User: I have two sequences, numbered straight along each chain. The target is a RapZ C-terminal domain-containing protein from a Saprospiraceae bacterium, possibly one domain of it: MSDTGLKILVRSFSYKKRTLIDDTGHGIGFVFDMRAVDNPGRIEHMKVLSGQTAEVKTYLEDKTKMPSFLEHVKGLIDITVTNFLERGFSNLTINFGCTGGQHRSVYAAEWMNGYLVATYGVEVELVHLEKETWVRE
The binder is a nanobody, and this is its starting design: QVQLAETGGGLVQPGGARTLSCAASESIGLIFAMGWYRQAPGKPRELVAEIVYKGRTDYGDSLKGRFTISRDNAANTVNLQMNNLAPEDTALYYCNAFVDLGKEFEDYWGQGTQVTVSS

The two are predicted to dock like this:
Amino acid sequence: MSDTGLKILVRSFSYKKRTLIDDTGHGIGFVFDMRAVDNPGRIEHMKVLSGQTAEVKTYLEDKTKMPSFLEHVKGLIDITVTNFLERGFSNLTINFGCTGGQHRSVYAAEWMNGYLVATYGVEVELVHLEKETWVRE
Amino acid sequence: QVQLAETGGGLVQPGGARTLSCAASESIGLIFAMGWYRQAPGKPRELVAEIVYKGRTDYGDSLKGRFTISRDNAANTVNLQMNNLAPEDTALYYCNAFVDLGKEFEDYWGQGTQVTVSS
């Protein structure tokens, strides 16, 4: 159900490929730097995969600090979303960045989208800003 | 180190079905993922389907629903069920095992098995 009036924009991006812009007019919002999490793109097999794929998801969940990082992100986001819902705020933007904008930031953005929809039932727009330039070969 | 034996290729009529099987030899590390890739003449190799050691799966674009990957742990085998085959599915199909050796990951490939869908 999305009758709360709160709309959340969740984006993945590359620190090397772009500077974020304020697409809502309500500020850039949160920016989480996912470069602290081990980079699956250093593994040749995974370079051509994205954070949407089974292998990259499982690697990030089982072999990196991604779960621990997202647990802390969740804590901050819960405070903000709960407050915004109580006060009737209309927009929140959450950005996840990594070097390539393909693995870690994509995984985190997908995770956040699923979490927000399942927990709060809010309207979420998910955008992978670098998708057209992901390494595919 | 890891030997992969593919079976199940051959000629099939349009709309037909076929099961490919890949048996892996004993591995010295965790087989992180097993799956199938294909390559048609003049085209790059592409993912068909894969299954990660915890059971999560992924499929090439537009193949989910027609193609199903499954794992037989007792036989150390992965199977690819292909339904409603069309001429564009004609390719050499390769089994892949992606193995976690601890300090590094390594890919192993089968020799490939040809699937040909008559036009």
């Amino acid at each position: 159900m999305s009758d709360t009036g709160l709309k959340i924009l969740v984006r993945s991006f590359s620190y090397k490929k772009r500077t974020l812009i304020d697409d809502t007019g309500h500020g850039i919002g949160f920016v989480f730097d996912m470069r602290a999490v081990d980079n699956p793109g250093r593994i040749e097999h995974m370079k051509v995969l994205s954070g949407q794929t089974a292998e990259v998801k499982t690697y990030l969940e089982d072999k990196t600090k991604m779960p621990s990082f997202l647990e802390h992100v969740k804590g901050l986001i819960d405070i903000t979303v709960t407050n915004f819902l109580e006060r009737g705020f209309s927009n929140l933007t959450i950005n996840f960045g990594c070097t390539g904008g393909q693995h870690r930031s994509v995984y985190a953005a997908e995770w956040m989208n699923g979490y927000l929809v399942a927990t709060y039932g809010v309207e979420v727009e998910l955008v992978h800003l670098e998708k057209e330039t992901w390494v595919r070969e | 180190q890891v030997q992969l034996a593919e079976t199940g290729g051959g000629l099939v009529q349009p709309g037909g079905a076929r099961t490919l099987s890949c048996a892996a030899s004993e591995s010295i590390g965790l087989i992180f993922a097993m799956g199938w890739y294909r390559q048609a003449p003049g085209k790059p190799r592409e993912l068909v389907a894969e299954i990660v050691y915890k059971g999560r799966t992924d499929y090439g674009d537009s193949l989910k629903g027609r193609f199903t990957i499954s794992r037989d742990n007792a036989a150390n085998t992965v199977n690819l069920q292909m339904n409603n085959l069309a001429p564009e599915d004609t390719a050499l199909y390769y089994c892949n095992a992606f193995v976690d050796l601890g300090k590094e990951f390594e890919d192993y490939w089968g020799q490939g098995t040809q699937v040909t869908v008559s036009s």
Where does the nanobody sit?

Expert: On two target helices, around H45-M46 and A54-K63, plus nearby loop residues I43, Q52 and T53. The binder's F32 lies against target E55, T58 and Y59, and its F98 against I43, H45 and M46. Charged pairs surround them: binder K54 with target D62, R56 with E61, and D100 with K63. Binder V52 touches A54, E55 and T58, while Y53 hydrogen-bonds to D62. Binder E50 sits by target E55, a like charge. All of this, poses and binding outcomes alike, is computed from predicted structures; nothing has been measured.

User: Start with R56Y, in CDR2. What is the binding consequence?

Expert: Improvement, by prediction, so Y56 is carried forward. R56 touches target A54 and K57, hydrogen-bonds to T58 and forms a salt bridge with E61. Y56 keeps A54 and K57 and holds E61 by a hydrogen bond instead. Binder K54 picks up a salt bridge to E61, and F32 reaches M46. One likely reason is charge: arginine sits beside the target's positive K57, and tyrosine is neutral.

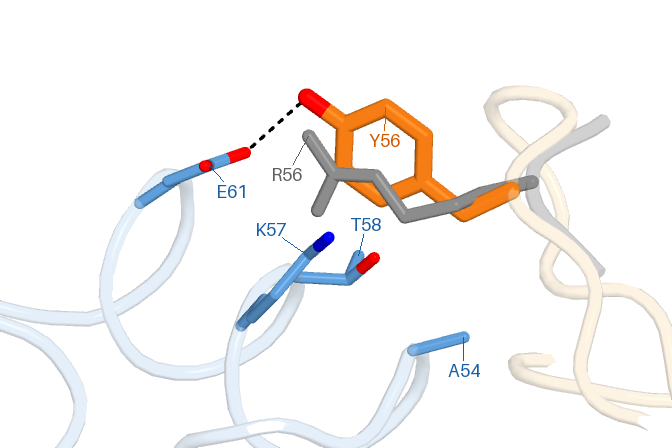
Close-up of R56Y, with the old side chain gray, the new one orange, and target residues A54, K57, T58 and E61 blue. These views use one predicted model apiece and draw its polar contacts as dashes; only those that persist from model to model count as bonds in the text.

User: On that best design so far, take Y56P and F98W together. Does binding survive intact?

Expert: No, it is predicted to weaken greatly, and the best design so far stays. P56 keeps only target A54, losing K57 and the hydrogen bond to E61. W98, in CDR3, keeps H45 and M46 and adds I43, E55 and Y59. Elsewhere, binder Y53 loses its hydrogen bond to D62. Proline has no side-chain group to hydrogen-bond with E61, which may contribute, but the pair doesn't show which edit does the harm.

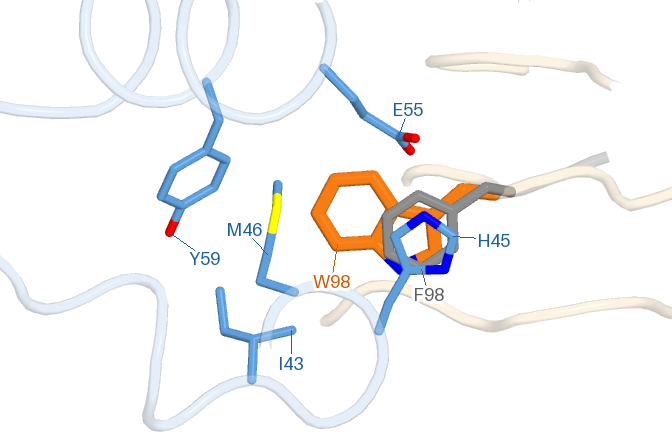
Close-up of F98W, with target residues I43, H45, M46, E55 and Y59.

User: How would you classify T57S: affinity-enhancing, affinity-reducing or neutral?

Expert: Neutral, as modelled, and it isn't carried forward. T57 only grazes target A54, and S57 does the same. Binder K54 loses its salt bridge to E61 in this model, yet the predicted ranking hardly moves. Serine is a close, slightly smaller relative of threonine, so a small effect at the edge of the contact is unsurprising.

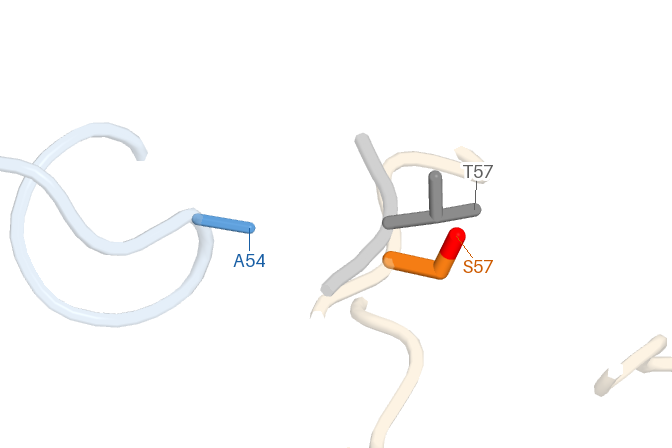
Close-up of T57S beside target residue A54.

User: Now V52H with Y56K, both in CDR2. Do they reduce binding?

Expert: Yes, the predicted loss is large, and neither edit is kept. In the best design so far, V52 touches target A54, E55 and T58, while Y56 touches A54 and K57 and hydrogen-bonds to E61. With both changed, the model finds no placement it can trust, so there are no new contacts to compare. K56 would put a positive charge near target K57, a plausible problem, but H52 may matter as much.

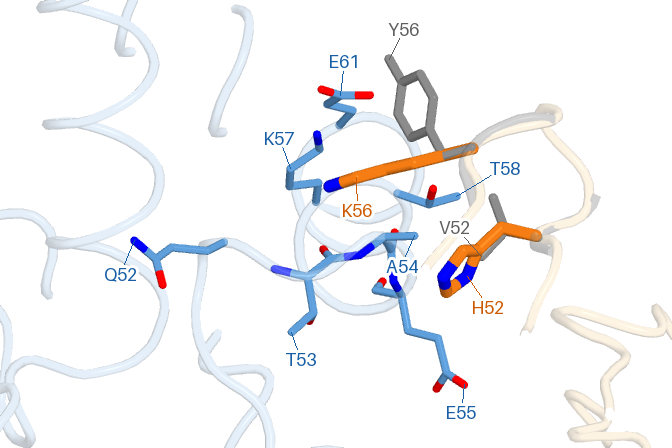
Close-up of Y56K and V52H, laid onto the earlier design's pose, with target residues Q52, T53, A54, E55, K57, T58 and E61.

User: Next, E50K with D100Q. What is the consequence?

Expert: Decline, and a large one by prediction; the best design so far stands. E50 lies against target E55 despite the like charge, and D100 forms a salt bridge with target K63. The variant has no dependable pose. K50 should suit E55 on charge alone, so that edit's part is unclear. Q100 is neutral and can't form the salt bridge with K63, which may be part of the cost.

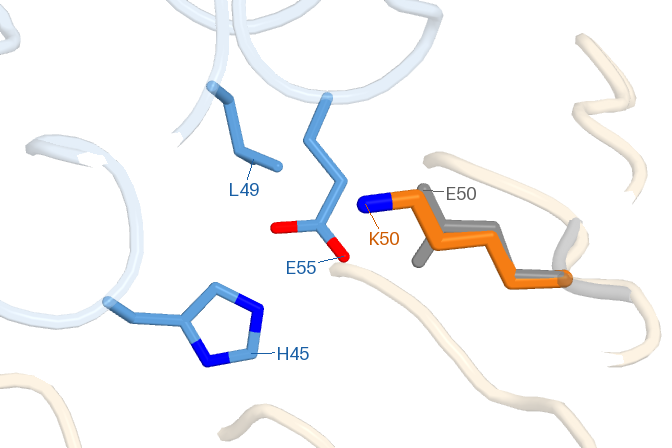
Close-up of E50K, laid onto the earlier design's pose, with target residues H45, L49 and E55.

User: Does binding survive V52R on its own?

Expert: No, it is expected to weaken greatly, so V52 remains. Valine touches target A54, E55 and T58; with arginine, the predicted complex has no reliable placement. The negative E55 might seem to welcome arginine, so charge is not an obvious culprit. Size is a likelier one: arginine is far bulkier than valine.

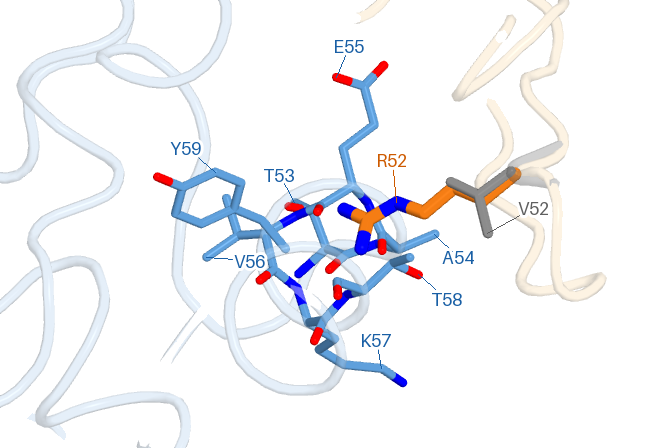
Close-up of V52R, laid onto the earlier design's pose, with target residues T53, A54, E55, V56, K57, T58 and Y59.

User: Moving to CDR1, how does F32I classify?

Expert: Affinity-reducing, strongly so in the predictions, and F32 is kept. Phenylalanine lies against target M46, E55, T58 and Y59. Isoleucine only brushes T58 and K63. Binder residues P44, L47 and D61 gain contacts with target E137, L49 and R136, but these don't make up the loss. The probable reason is that isoleucine is smaller and lacks the aromatic ring, so it covers less of this surface.

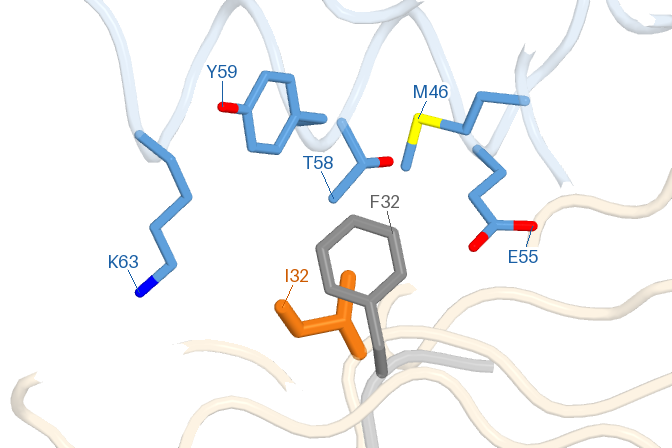
Close-up of F32I, with target residues M46, E55, T58, Y59 and K63.

User: Does F98Q, in CDR3, reduce binding?

Expert: Yes, by a large predicted margin, and F98 stays. Phenylalanine rests on target H45 and M46; with glutamine, the model can't settle on a pose. Glutamine is polar and has no ring, so it likely makes a poor substitute against M46.

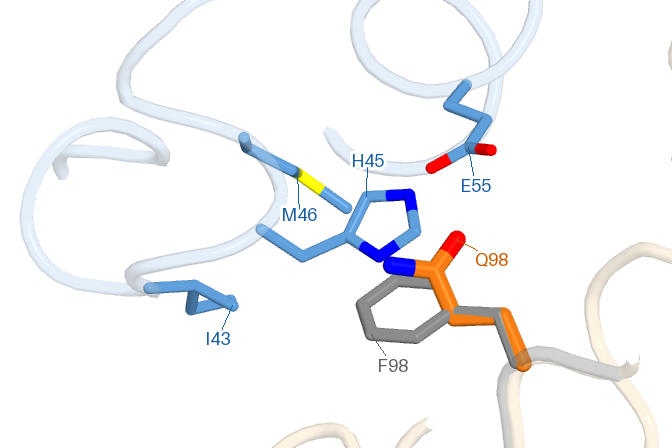
Close-up of F98Q, laid onto the earlier design's pose, with target residues I43, H45, M46 and E55.

User: And Y53V in CDR2?

Expert: Decline, again large as predicted, so Y53 is retained. Tyrosine touches target T58 and hydrogen-bonds to D62. Valine keeps only a faint contact with T58. Its side chain can't hydrogen-bond, which probably explains at least part of the loss.

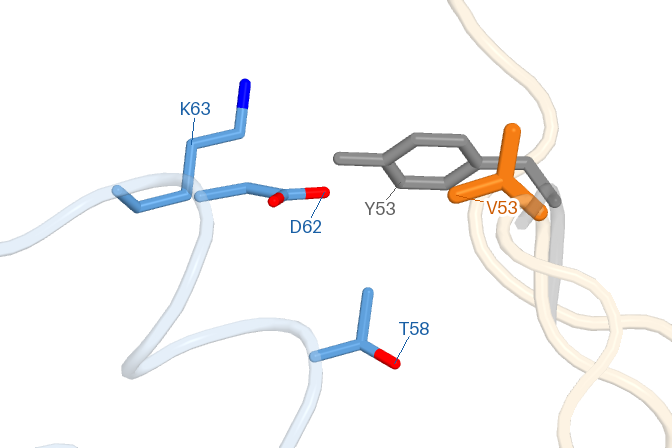
Close-up of Y53V, with target residues T58, D62 and K63.

User: Back at position 98, does binding survive F98N?

Expert: No, it is predicted to weaken plainly, and F98 is kept. N98 still touches target H45 and gains a hydrogen bond to E55, but it loses M46. Binder Y37 gains a hydrogen bond to H45, while K54 loses its contact with T58 and its salt bridge to E61. Asparagine is small and polar, so the new hydrogen bond probably doesn't repay the lost greasy contact.

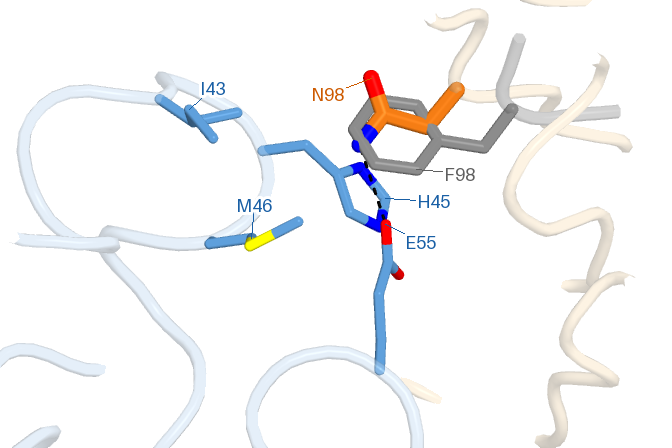
Close-up of F98N, with target residues I43, H45, M46 and E55.

User: Same position, F98R: enhancing, reducing or neutral?

Expert: Affinity-reducing, with a large predicted drop, so F98 holds its place. The contacts with target H45 and M46 have no trustworthy counterpart, because the variant lacks a confident pose. Arginine brings charge where an aromatic, greasy side chain sits, and that is the likely problem, even with the negative E55 nearby.

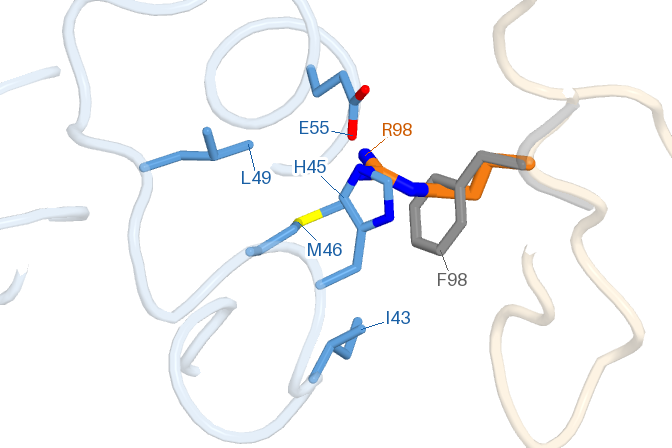
Close-up of F98R, laid onto the earlier design's pose, with target residues I43, H45, M46, L49 and E55.

User: Does K54H reduce binding?

Expert: Yes, the computed loss is large, and K54 remains. Lysine touches target T58 and D62 and forms salt bridges with both E61 and D62. Histidine keeps only a hydrogen bond to D62. Histidine is shorter and mostly uncharged at neutral pH, so it likely serves this acidic pair poorly.

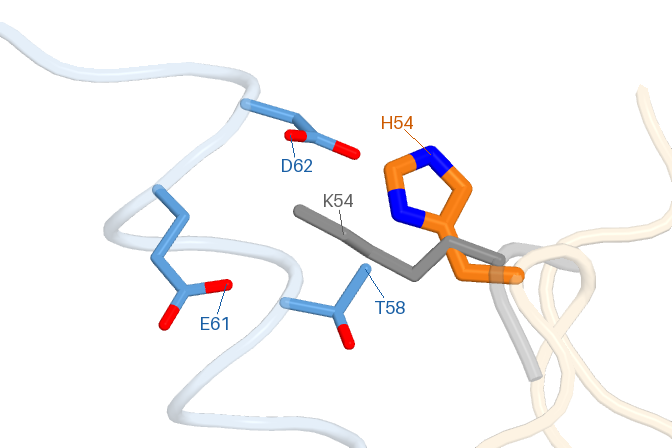
Close-up of K54H, with target residues T58, E61 and D62.

User: What does D100W do?

Expert: Decline, large by prediction, and the edit is dropped. D100 has a salt bridge with target K63; W100 merely grazes that residue. Binder F32 also loses M46, K54 loses its salt bridge to E61, and D58 loses a hydrogen bond to the backbone of A54. The simplest inference is that tryptophan has no negative charge to offer K63.

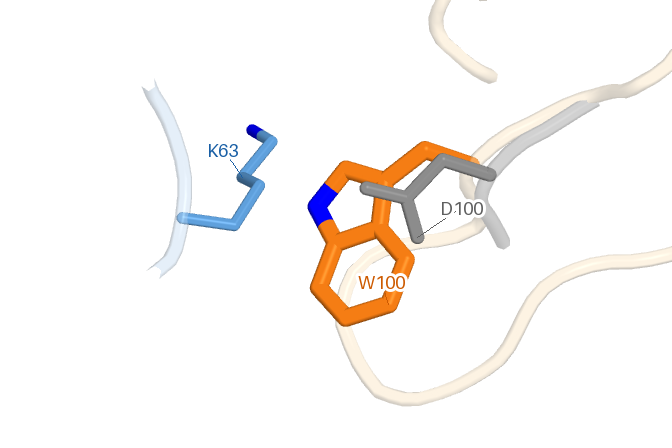
Close-up of D100W beside target residue K63.

User: Does binding survive K103R intact?

Expert: No, it is predicted to weaken plainly, so K103 stays. Neither lysine nor arginine makes a steady contact with the target here, and both are positive. Binder F32 loses M46 and K54 loses its salt bridge to E61, but why a distant, conservative edit would do that isn't clear from the contacts.

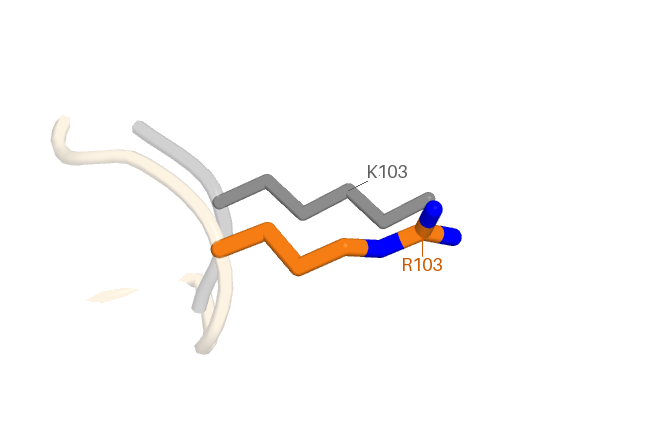
Close-up of K103R, with no target residue near enough to be drawn.

User: At position 52 again, how does V52T classify?

Expert: Affinity-enhancing, a plain gain in the predictions, and T52 is carried forward. Threonine keeps valine's contacts with target A54, E55 and T58 and adds a hydrogen bond to T58. Binder F98 gains E55, while A33 loses it. The likely reason is that threonine is about valine's size but has a hydroxyl group that can hydrogen-bond.

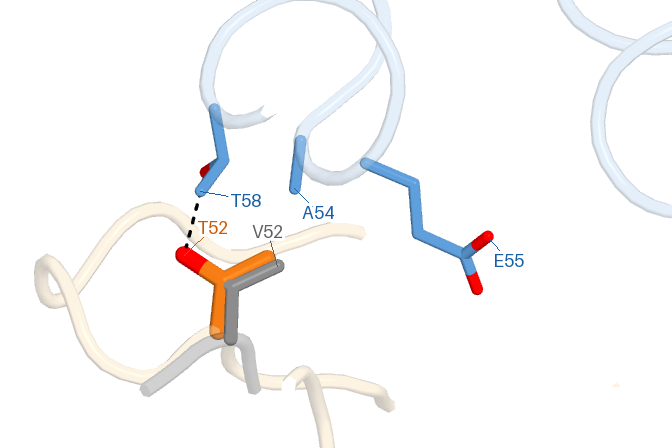
Close-up of V52T, with target residues A54, E55 and T58.

User: On this new best design, T57S returns, now with D107E in CDR3. Does the pair reduce binding?

Expert: No, it is predicted to increase it plainly, and both edits are carried forward. S57 still only skims target A54, as T57 does. D107 has a marginal contact with H45, and E107 has no steady one. Elsewhere, binder A33 regains E55, K54 touches E61, and F105 trades Y59 for H45. T57S alone is neutral on an earlier background, but that doesn't prove D107E deserves the credit, and the contacts don't settle it.

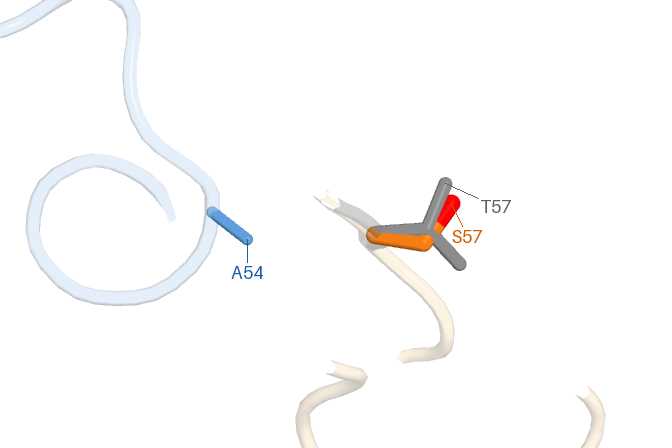
Close-up of T57S beside target residue A54.

User: Next, E50V and Y53S together. One word?

Expert: None: the pair is predicted to bind about as well, so neither edit is adopted. V50 still touches target E55, without the like charge. S53 only skims T58 and D62 and loses tyrosine's hydrogen bond to D62. Relief at position 50 might offset a loss at 53, but the two aren't tested apart here.

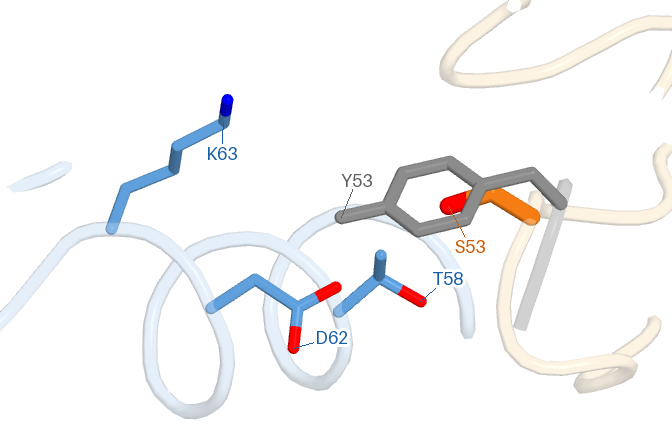
Close-up of Y53S, with target residues T58, D62 and K63.

User: And Y56R, which puts the starting residue back at 56. Does binding survive?

Expert: No, it is predicted to weaken greatly, so Y56 stays. Tyrosine now touches target A54, K57, T58 and E61 and hydrogen-bonds to E61. With arginine, no pose is reliable. The positive charge near K57 is again a possible cause, though the starting design does carry arginine here, so the surrounding edits may matter too.

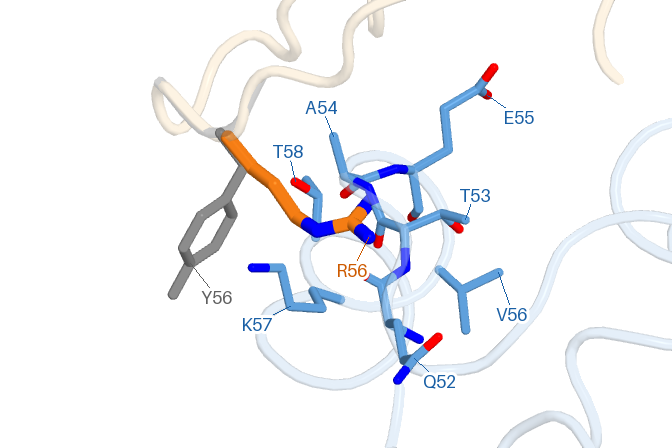
Close-up of Y56R, laid onto the earlier design's pose, with target residues Q52, T53, A54, E55, V56, K57 and T58.

User: Which design is best overall, then?

Expert: The one carrying R56Y, V52T, T57S and D107E, predicted to bind far better than the starting design: QVQLAETGGGLVQPGGARTLSCAASESIGLIFAMGWYRQAPGKPRELVAEITYKGYSDYGDSLKGRFTISRDNAANTVNLQMNNLAPEDTALYYCNAFVDLGKEFEEYWGQGTQVTVSS

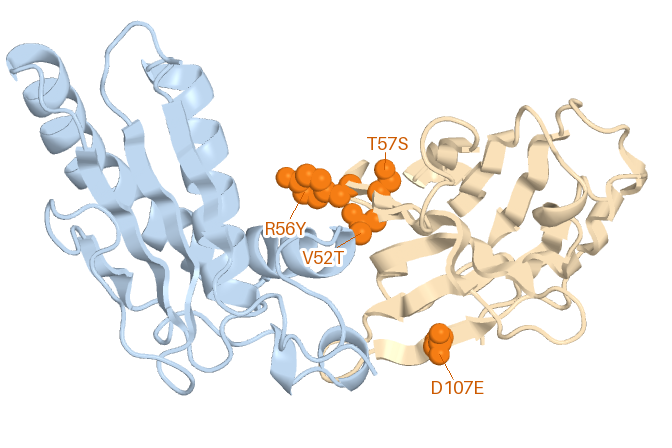
The whole final complex, with the target pale blue, the binder pale orange, and the side chains that differ from the start as orange spheres.

User: So what does this target want from a binder?

Expert: The predictions favor aromatic side chains at 32 and 98, against the surface around target M46. Isoleucine fails at 32, as do glutamine, asparagine and arginine at 98; tryptophan at 98 is tried only alongside Y56P, so it stays open.

Around that core, charges should match. Lysine at 54 suits target E61 and D62, and aspartate at 100 suits K63. Histidine at 54 and tryptophan at 100 both cost binding in the models.

Position 52 wants something small that can also hydrogen-bond to T58: threonine beats valine, and arginine is far worse. Position 56 favors tyrosine, which reaches E61 without adding positive charge beside K57.

Other positions are less certain. Tyrosine at 53 looks valuable next to valine, yet serine is tolerated there when E50V comes with it. The like charge between binder E50 and target E55 isn't clearly harmful. Position 57 accepts threonine or serine, and the benefit seen with D107E can't be assigned to either edit. Finally, K103R is a caution: even an edit with no steady target contact can lower the predicted binding.